Side-chain requirements of a minibinder against a glyoxalase

A binder at this site on the target, a glyoxalase, has to cover nonpolar side chains on strands and loops while accommodating the charges and backbone groups that lie among them. Burying nonpolar surface is generally favorable, but a polar group that loses its water needs a new partner. The variants below were derived from a 75-residue minibinder with three helices.

Target sequence: MILETYVRVFVDPGVLDRTIDFYRSLLSGVVSLRFAYPQQELELAAVSSEKLSVLIIAGTAEKRVPFEATRLTIKVDNLETMIAALLNGSADQLEPIQTTPVGRKTRFRHADGTVVEYVDHVDPRSTVPQSS

Starting binder sequence: GKLEQQEVVVKMIEAFEKKLKDNKPKTEEEILRLLNEVFQDFSGAYLAKGFTVEDILNVHMFFVSAAKKFYRANQ

Predicted complex (target, then binder):
């Protein structure tokens, strides 16, 4: 079951505020993140709505390249169930399941060439030893 | 390491829950503004503990889900 969808949008640095305004209006959304990552010369923003969030990654073309291949992030209730469905649909797994600070992730290339990140989440309070 | 990053996220959860308890926000916009404050408050910890851009985006998705759950529970 798909629980949430994040769509990635890439823009030049001077376009960020206009892009945020466009998606706020289009989606009737709320700015849920505005964060500078100066070490990589990127600015990150998110506009969240009930059905999806738009993640805006602003930077020069060179700085955006490492992130551009992935079009979507999809949160699911069970990663293994989604992986089985994707493999049955002739999608290619691009990397093994990896852990994150809040769960697990993997990436697939769908049969049409679209690259999507799939995640499931676990509250880290249930996995950190001191939180017994 | 991964465990240290999880500990930062646990502290962020606690900070977010405290902001919700103290501010008693009534709209999703107010809740998400408080969430953004938590992300700003912890910006130094991200760098110190080696969070990548991808880690920050994934953690953000986790918190947006939590914010939506809080909003729905209080309607």
């Amino acid at each position: 079951m798909i629980l949430e969808t994040y769509v990635r949008v890439f823009v030049d640095p001077g376009v960020l505020d206009r892009t945020i305004d466009f998606y706020r209006s289009l989606l009737s959304g709320v700015v849920s993140l505005r964060f500078a990552y100066p070490q990589q010369e990127l600015e990150l923003a998110a506009v969240s709505s009930e059905k999806l969030s738009v993640l805006i990654i602003a930077g020069t073309a060179e700085k955006r390249v490492p992130f551009e291949a992935t079009r979507l992030t999809i949160k699911v209730d069970n990663l293994e169930t989604m992986i089985a469905a994707l493999l049955n649909g002739s999608a290619d797994q691009l990397e093994p399941i990896q852990t994150t600070p809040v769960g697990r992730k993997t990436r697939f290339r769908h049969a049409d060439g679209t690259v999507v990140e799939y995640v499931d989440h676990v509250d880290p309070r249930s996995t950190v030893p001191q939180s017994s | 390491g991964k465990l240290e990053q999880q500990e930062v996220v646990v502290k962020m959860i606690e900070a977010f829950e405290k902001k919700l308890k103290d501010n008693k926000p009534k709209t999703e916009e107010e809740i998400l503004r408080l969430l953004n404050e938590v992300f700003q408050d912890f910006s130094g910890a991200y760098l110190a503990k080696g969070f990548t851009v991808e880690d920050i985006l994934n953690v953000h998705m986790f918190f947006v889900s939590a914010a939506k759950k809080f909003y729905r529970a209080n309607q």

All structures and changes in binding described here were predicted by computation, and none was observed experimentally. Each variant was made from the running best, initially the starting binder, and its mutations were carried forward only if it ranked higher. Mutations always refer to the binder.

M61Y/S65R changed helix 3, where M61 lay against target E4, T5, Y6, T73, K75 and H121, and S65 hydrogen-bonded to target K75. When the pair was introduced, the predicted complex was weaker. Y61 hydrogen-bonded to target T73 but packed only against that residue and Y6, while R65 formed a salt bridge with target E4. A rigid ring may have fitted this surface less fully than flexible methionine, although the arginine could also have been responsible.

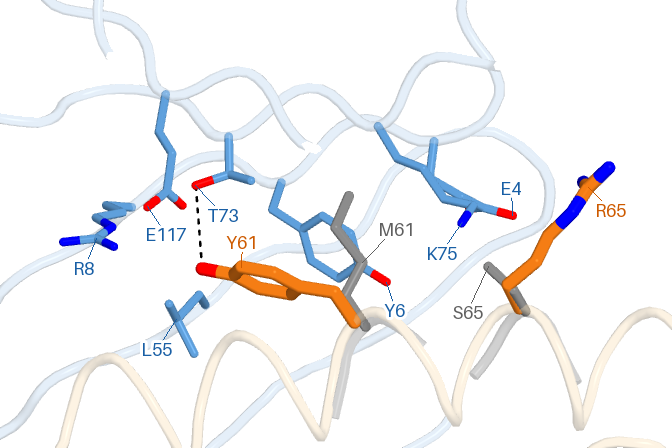
M61Y/S65R near target E4, Y6, T73 and K75, with old side chains gray, new ones orange and target residues blue. In every panel, a dashed line is a polar contact in that particular model; the discussion ignores those that don't recur across predictions.

V10I/L35G altered V10 in helix 1, which touched target P124 and R125, and L35 in helix 2, which had no steady target contact. The variant's predicted affinity probably stayed level with the running best. I10 kept both partners, suggesting that the extra carbon was accommodated but added little.

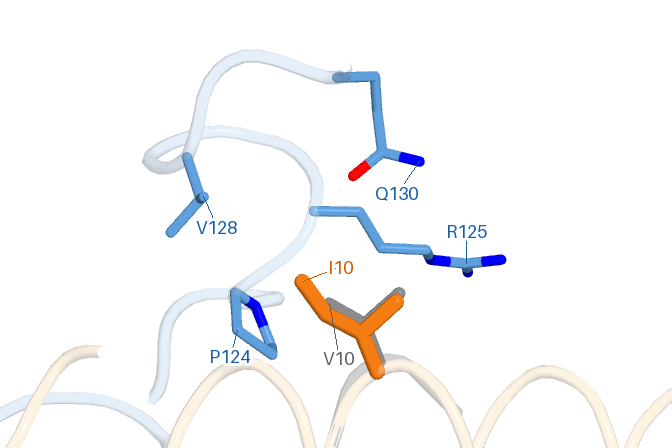
V10I beside target P124, R125 and V128.

In L47Y/H60V, the original helix 2 leucine rested on target Y37 and Q39, and the helix 3 histidine hydrogen-bonded to target Y6 and S32 and touched L33. The net prediction was that binding was unaffected. Y47 retained the leucine's partners, whereas V60 kept only target L33. The histidine's hydrogen bonds may have done little more than repay the cost of shedding water.

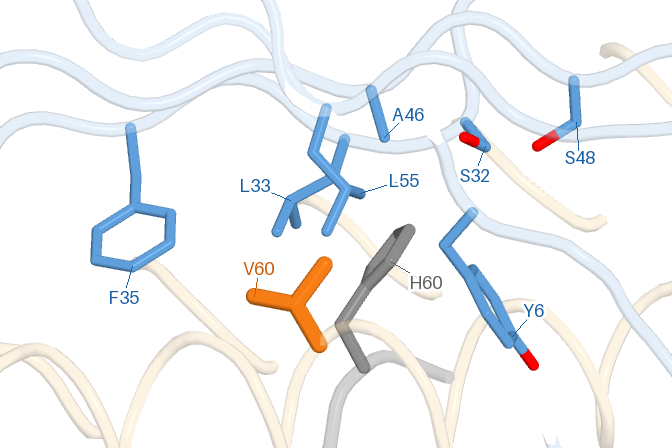
H60V among target Y6, S32, L33 and L55.

L57K/F62K placed two lysines in helix 3, where L57 had touched target L55 and F62 had lain against target V102, H121, D123 and P124. In short, far worse binding was expected. The variant could not be placed on the target with confidence, so its contacts were unknown. Burying charge on largely nonpolar surfaces was a plausible cause, but neither lysine was tested alone.

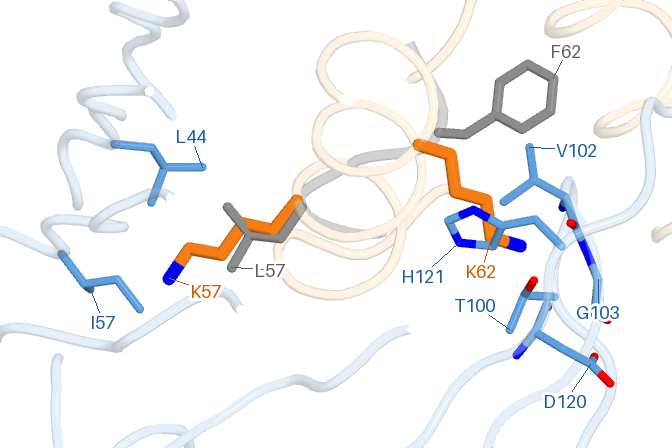
L57K/F62K laid onto the earlier design's pose, near target L44, I57, V102 and H121.

K2Y/V10Q changed helix 1, where K2 touched target T99 and T100 and hydrogen-bonded to the T99 backbone, and V10 met target P124 and R125. With these mutations, the modelled complex was about as tight as before. Y2 lost the hydrogen bond but reached target P101, while Q10 kept its partners and bonded to the target P124 backbone. These small exchanges may have balanced out.

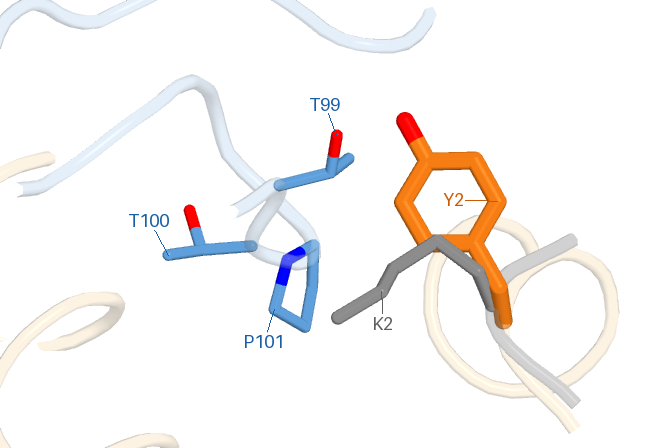
K2Y beside target T99, T100 and P101.

K2Y/I13D again replaced the lysine beside target T99 and T100, together with I13 of helix 1, which packed against target P124 and R125. The computed affinity probably sank below that of the running best. Y2 touched only target T99, and D13 traded its packing for a salt bridge to target R125, close to the like charge of target D123. Because K2Y had been tolerated in the previous pair, the aspartate was the likelier cause.

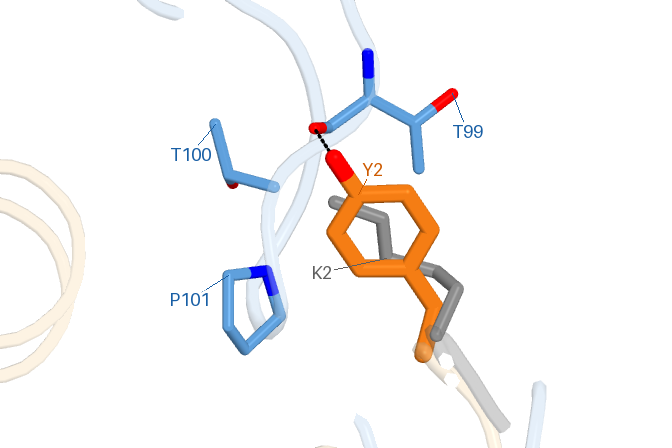
K2Y of the K2Y/I13D variant, with target T99, T100 and P101.

D55Y/H60Y replaced two helix 3 residues: D55, which grazed target P101, and H60, which bonded to target Y6 and S32. On balance, predicted binding was unaffected. Y55 bonded to the target T99 backbone and packed against T100 and P101. Y60 bonded to target S32 and S48 and touched L33, A46 and L55. Losses elsewhere, including the hydrogen bond from binder K2, may have offset these additions.

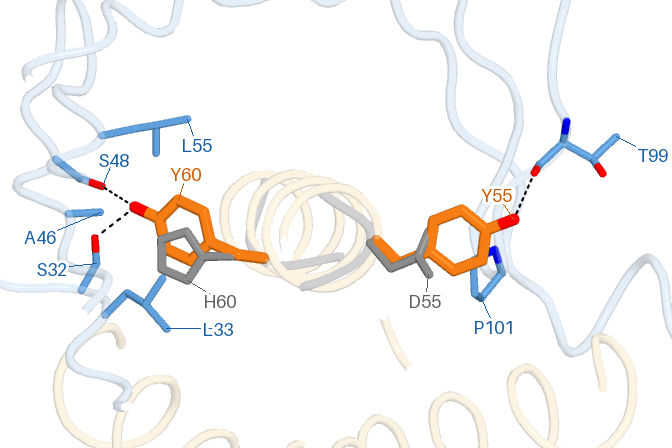
D55Y/H60Y with target S32, L33, S48, T99 and P101.

S43R/D55P involved S43 in helix 2, which touched target F35, and D55, at the fringe of target P101. In brief, the prediction was for no likely change. R43 stayed on target F35 and bonded to the A36 backbone, while P55 made no lasting contact. Proline was perhaps tolerated because it fell near the start of helix 3, where it disrupts little backbone hydrogen bonding.

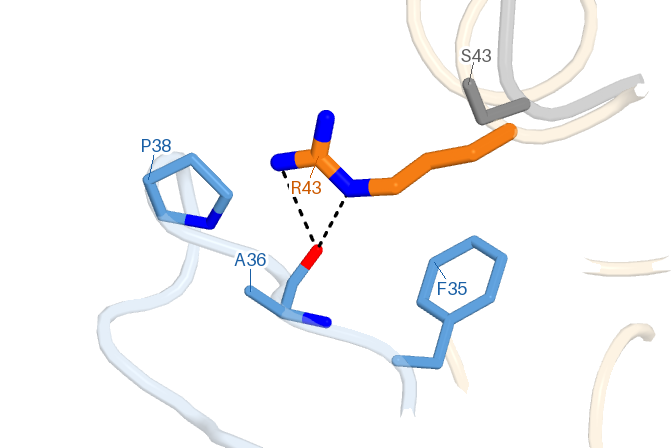
S43R beside target F35, A36 and P38.

V10E/F62L exchanged the valine on target P124 and R125 and the phenylalanine on target V102, H121, D123 and P124. When both were introduced, the predicted strength of the complex was essentially no different. E10 shifted to target V128, and L62 kept all the ring's partners except D123. A smaller nonpolar side chain apparently sufficed at position 62.

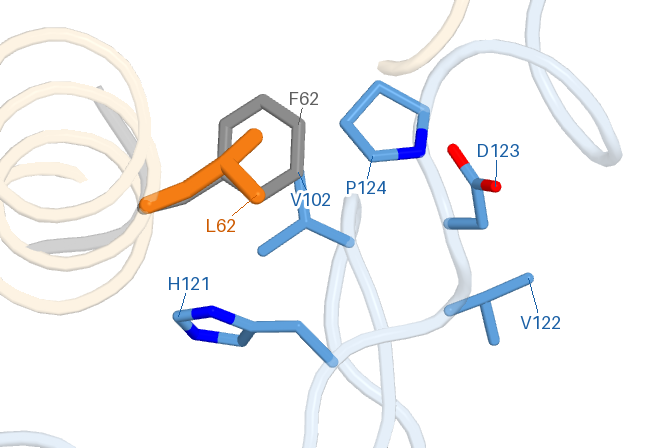
F62L among target V102, H121, D123 and P124.

K2L/E7Y changed helix 1 at K2, which contacted target T99 and T100, and at E7, which only brushed target V128. The predicted affinity probably rose above that of the running best, and both mutations were carried forward. L2 packed along target T99, T100 and P101, while Y7 lay on target V128 and bonded to the P129 backbone. Fuller coverage of these two loop segments probably helped, though the contributions were not separated.

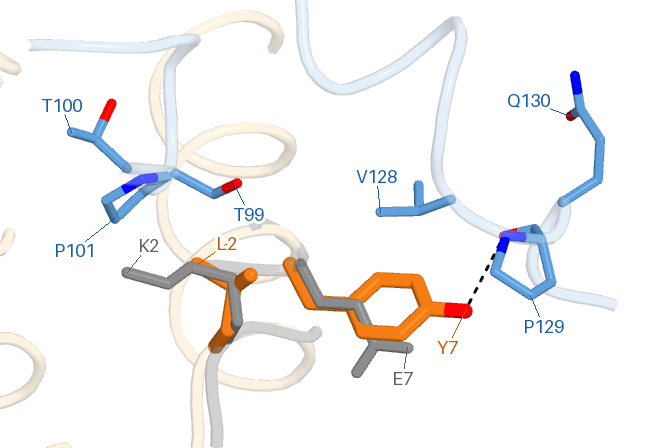
K2L/E7Y with target T99, T100, P101, V128 and P129.

V53S/N58T altered helix 3 of this new running best. V53 sat among target Y37, L44 and F67, and N58 hydrogen-bonded to target T100 and H121. The overall prediction was poorer binding. S53 bonded to target Q40 but left Y37, and T58 touched target T100 without either of the former hydrogen bonds. A polar group in a nonpolar cluster, the lost bonds, or both could have accounted for the decline.

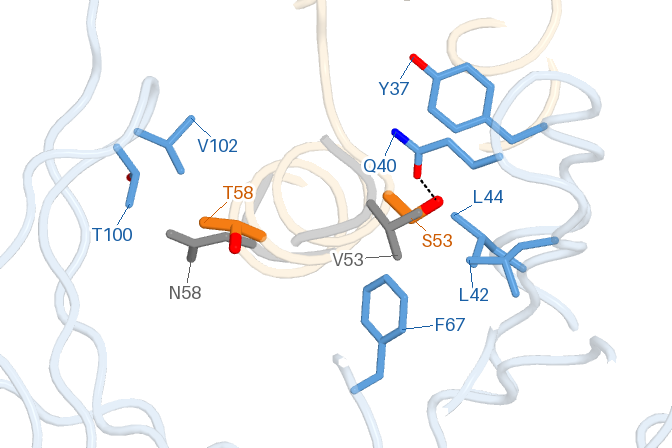
V53S/N58T near target Y37, Q40, L44, F67 and T100.

E29K/L57I reversed the charge of a helix 2 residue touching target V30 and reshaped the leucine on target L55. In short, better binding was expected, and the variant became the running best. K29 stayed on target V30 without forming a salt bridge, whereas I57 reached target Y6 as well as L55. Elsewhere, binder R33, F51 and I56 gained packing against target V30, P101 and L44, respectively. A closer fit was a plausible explanation, attributable to either mutation or both.

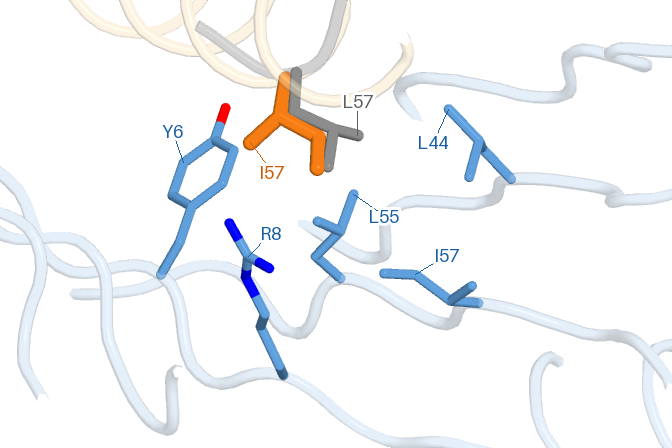
Binder L57I among target Y6, R8, L44, L55 and I57.

I13K/F39L replaced the isoleucine on target P124 and R125 and the helix 2 phenylalanine on target L33. With this pair in place, the modelled complex was far weaker. L39 still touched target L33, but K13 left target P124 and formed a salt bridge with D123 beside the like charge of R125. As with aspartate, a charge at position 13 seemed unable to attract one neighbor without repelling the other, although F39L may have contributed.

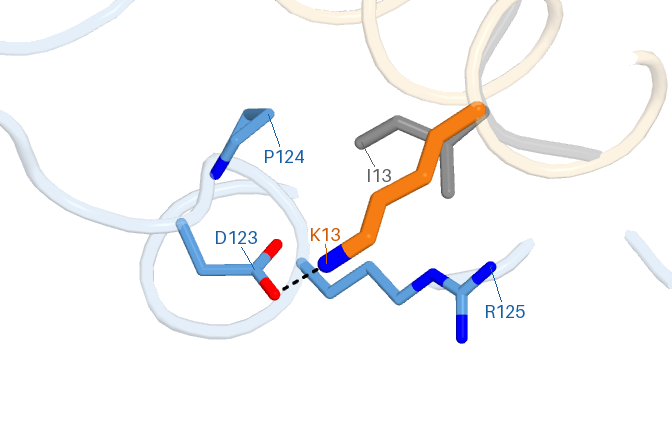
I13K beside target D123, P124 and R125.

N36T/E54Y changed N36 in helix 2, which touched target S32 and L33 and bonded to the R34 backbone, and E54 in helix 3, which paired with target R8 and touched F67, close to the like charge of E117. The computed affinity probably fell below that of the running best. T36 bonded instead to the backbone of target V31 and S32, and Y54 to that of target P66 while staying on F67. These bonds apparently did not make up for the lost packing and salt bridge.

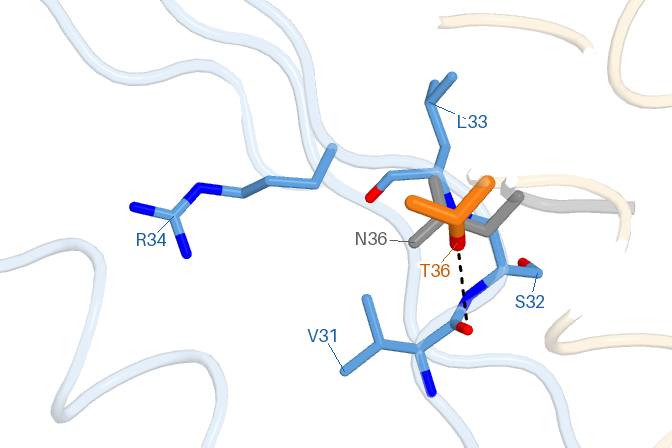
N36T along target V31, S32, L33 and R34.

E28L/F39M modified helix 2, where E28 had no persistent target contact and F39 rested on target L33. The net prediction was improved binding, and both mutations were kept. L28 packed against target E50, M39 remained on target L33, and binder N36 gained a bond to the target V31 backbone. Removing an acid near target E50 may have helped, as may a more flexible side chain that let the helix settle.

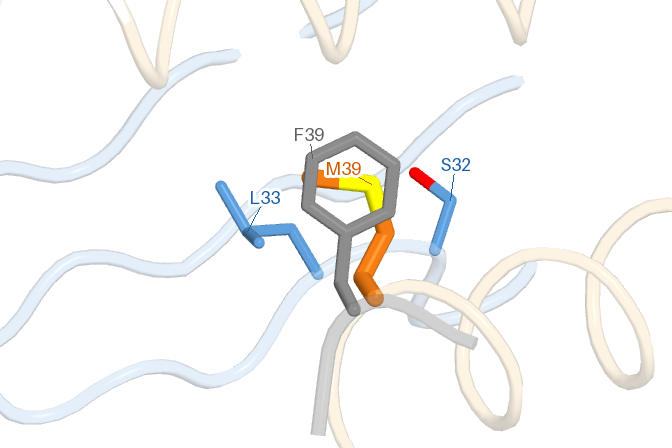
F39M beside target S32 and L33.

Y7L/N58W replaced the tyrosine that contacted target V128 and P129 and the asparagine that bonded to target T100 and H121 and touched V102. In brief, predicted binding was likely unchanged. L7 kept only target V128, while W58 packed against target T100, K105 and E117 and bonded to E117. The larger ring's contacts may have been offset by losses, including the salt bridge from binder E54 to target R8.

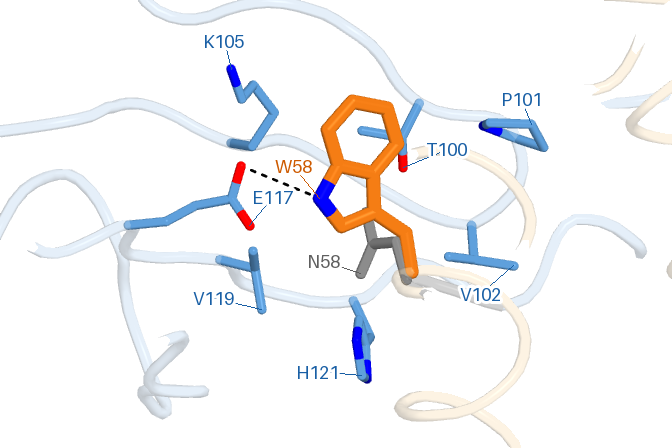
N58W among target T100, K105, E117 and H121.

T52S/I57A shortened a loop residue that skimmed target Y37 and the isoleucine on target Y6 and L55. When these were introduced, the predicted complex was about equally tight. S52 remained in marginal contact, and A57 kept target L55 alone, suggesting that bulk was not essential at position 57. A new salt bridge from binder E54 to target K105 may have compensated.

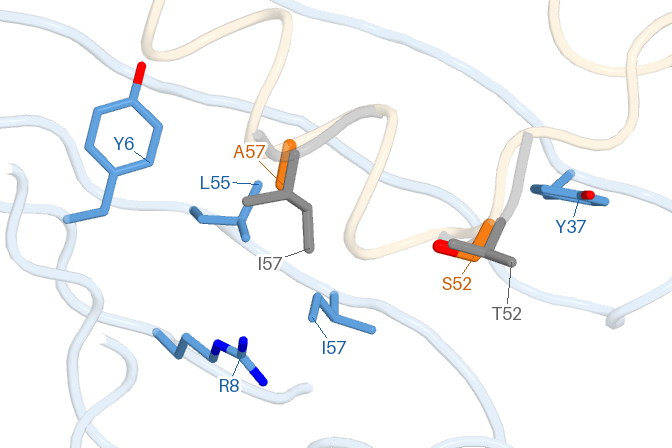
T52S/I57A with target Y6, R8, Y37 and L55.

R33M/I57S changed the helix 2 arginine on target V30 and, again, the isoleucine on target Y6 and L55. In short, far worse binding was predicted. The binder adopted a different pose, with M33 against target I83, A84 and L87 and S57 just reaching target L94 and E95. Since alanine had been tolerated, polarity at position 57 was a likelier problem than size, but R33M could not be excluded, and the new contacts did not explain the move.

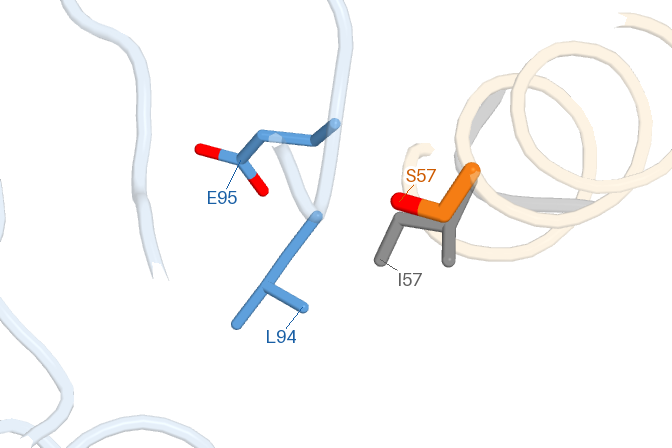
I57S near target L94 and E95, with the old binder laid onto the new pose.

The best design overall carried K2L/E7Y/E28L/E29K/F39M/L57I. Its predicted binding was far better than that of the starting binder, and its interface was modelled with confidence.

Final binder sequence: GLLEQQYVVVKMIEAFEKKLKDNKPKTLKEILRLLNEVMQDFSGAYLAKGFTVEDIINVHMFFVSAAKKFYRANQ

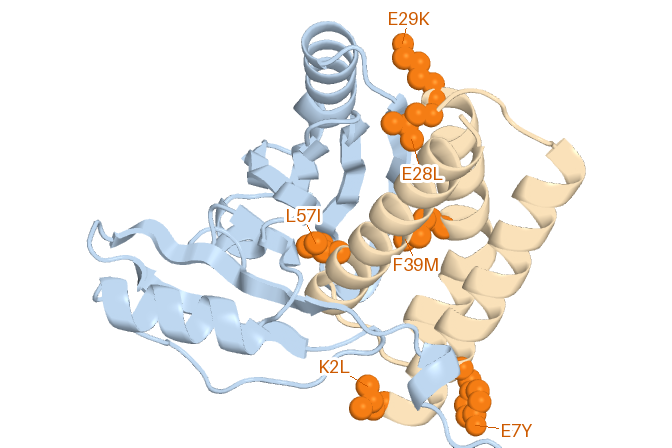
The final complex, with the target pale blue, the binder pale orange and side chains that differ from the start as orange spheres.

Taken together, the predictions favored a largely nonpolar face on helix 3: valine at position 53 against target Y37, L44 and F67, an aliphatic residue at 57 against target L55, methionine at 61 across the strands, and phenylalanine or leucine at 62 against target V102, H121 and P124. On helix 1 they favored leucine at 2, tyrosine at 7 and isoleucine at 13, covering the target's proline-containing segments. On helix 2 they favored leucine at 28, lysine at 29 and methionine at 39. Polar contacts from binder N36, E54, N58 and S65 accompanied this packing, while positions 10, 55 and 60 accepted varied side chains.

Because mutations came in pairs, each single-position preference remained an inference. With that limit, the predictions argued against either charge at 13, polar residues at 53 and 57, lysine at 62, and the combinations M61Y/S65R and N36T/E54Y. They generally favored preserving and extending packing over trading it for a new hydrogen bond or salt bridge.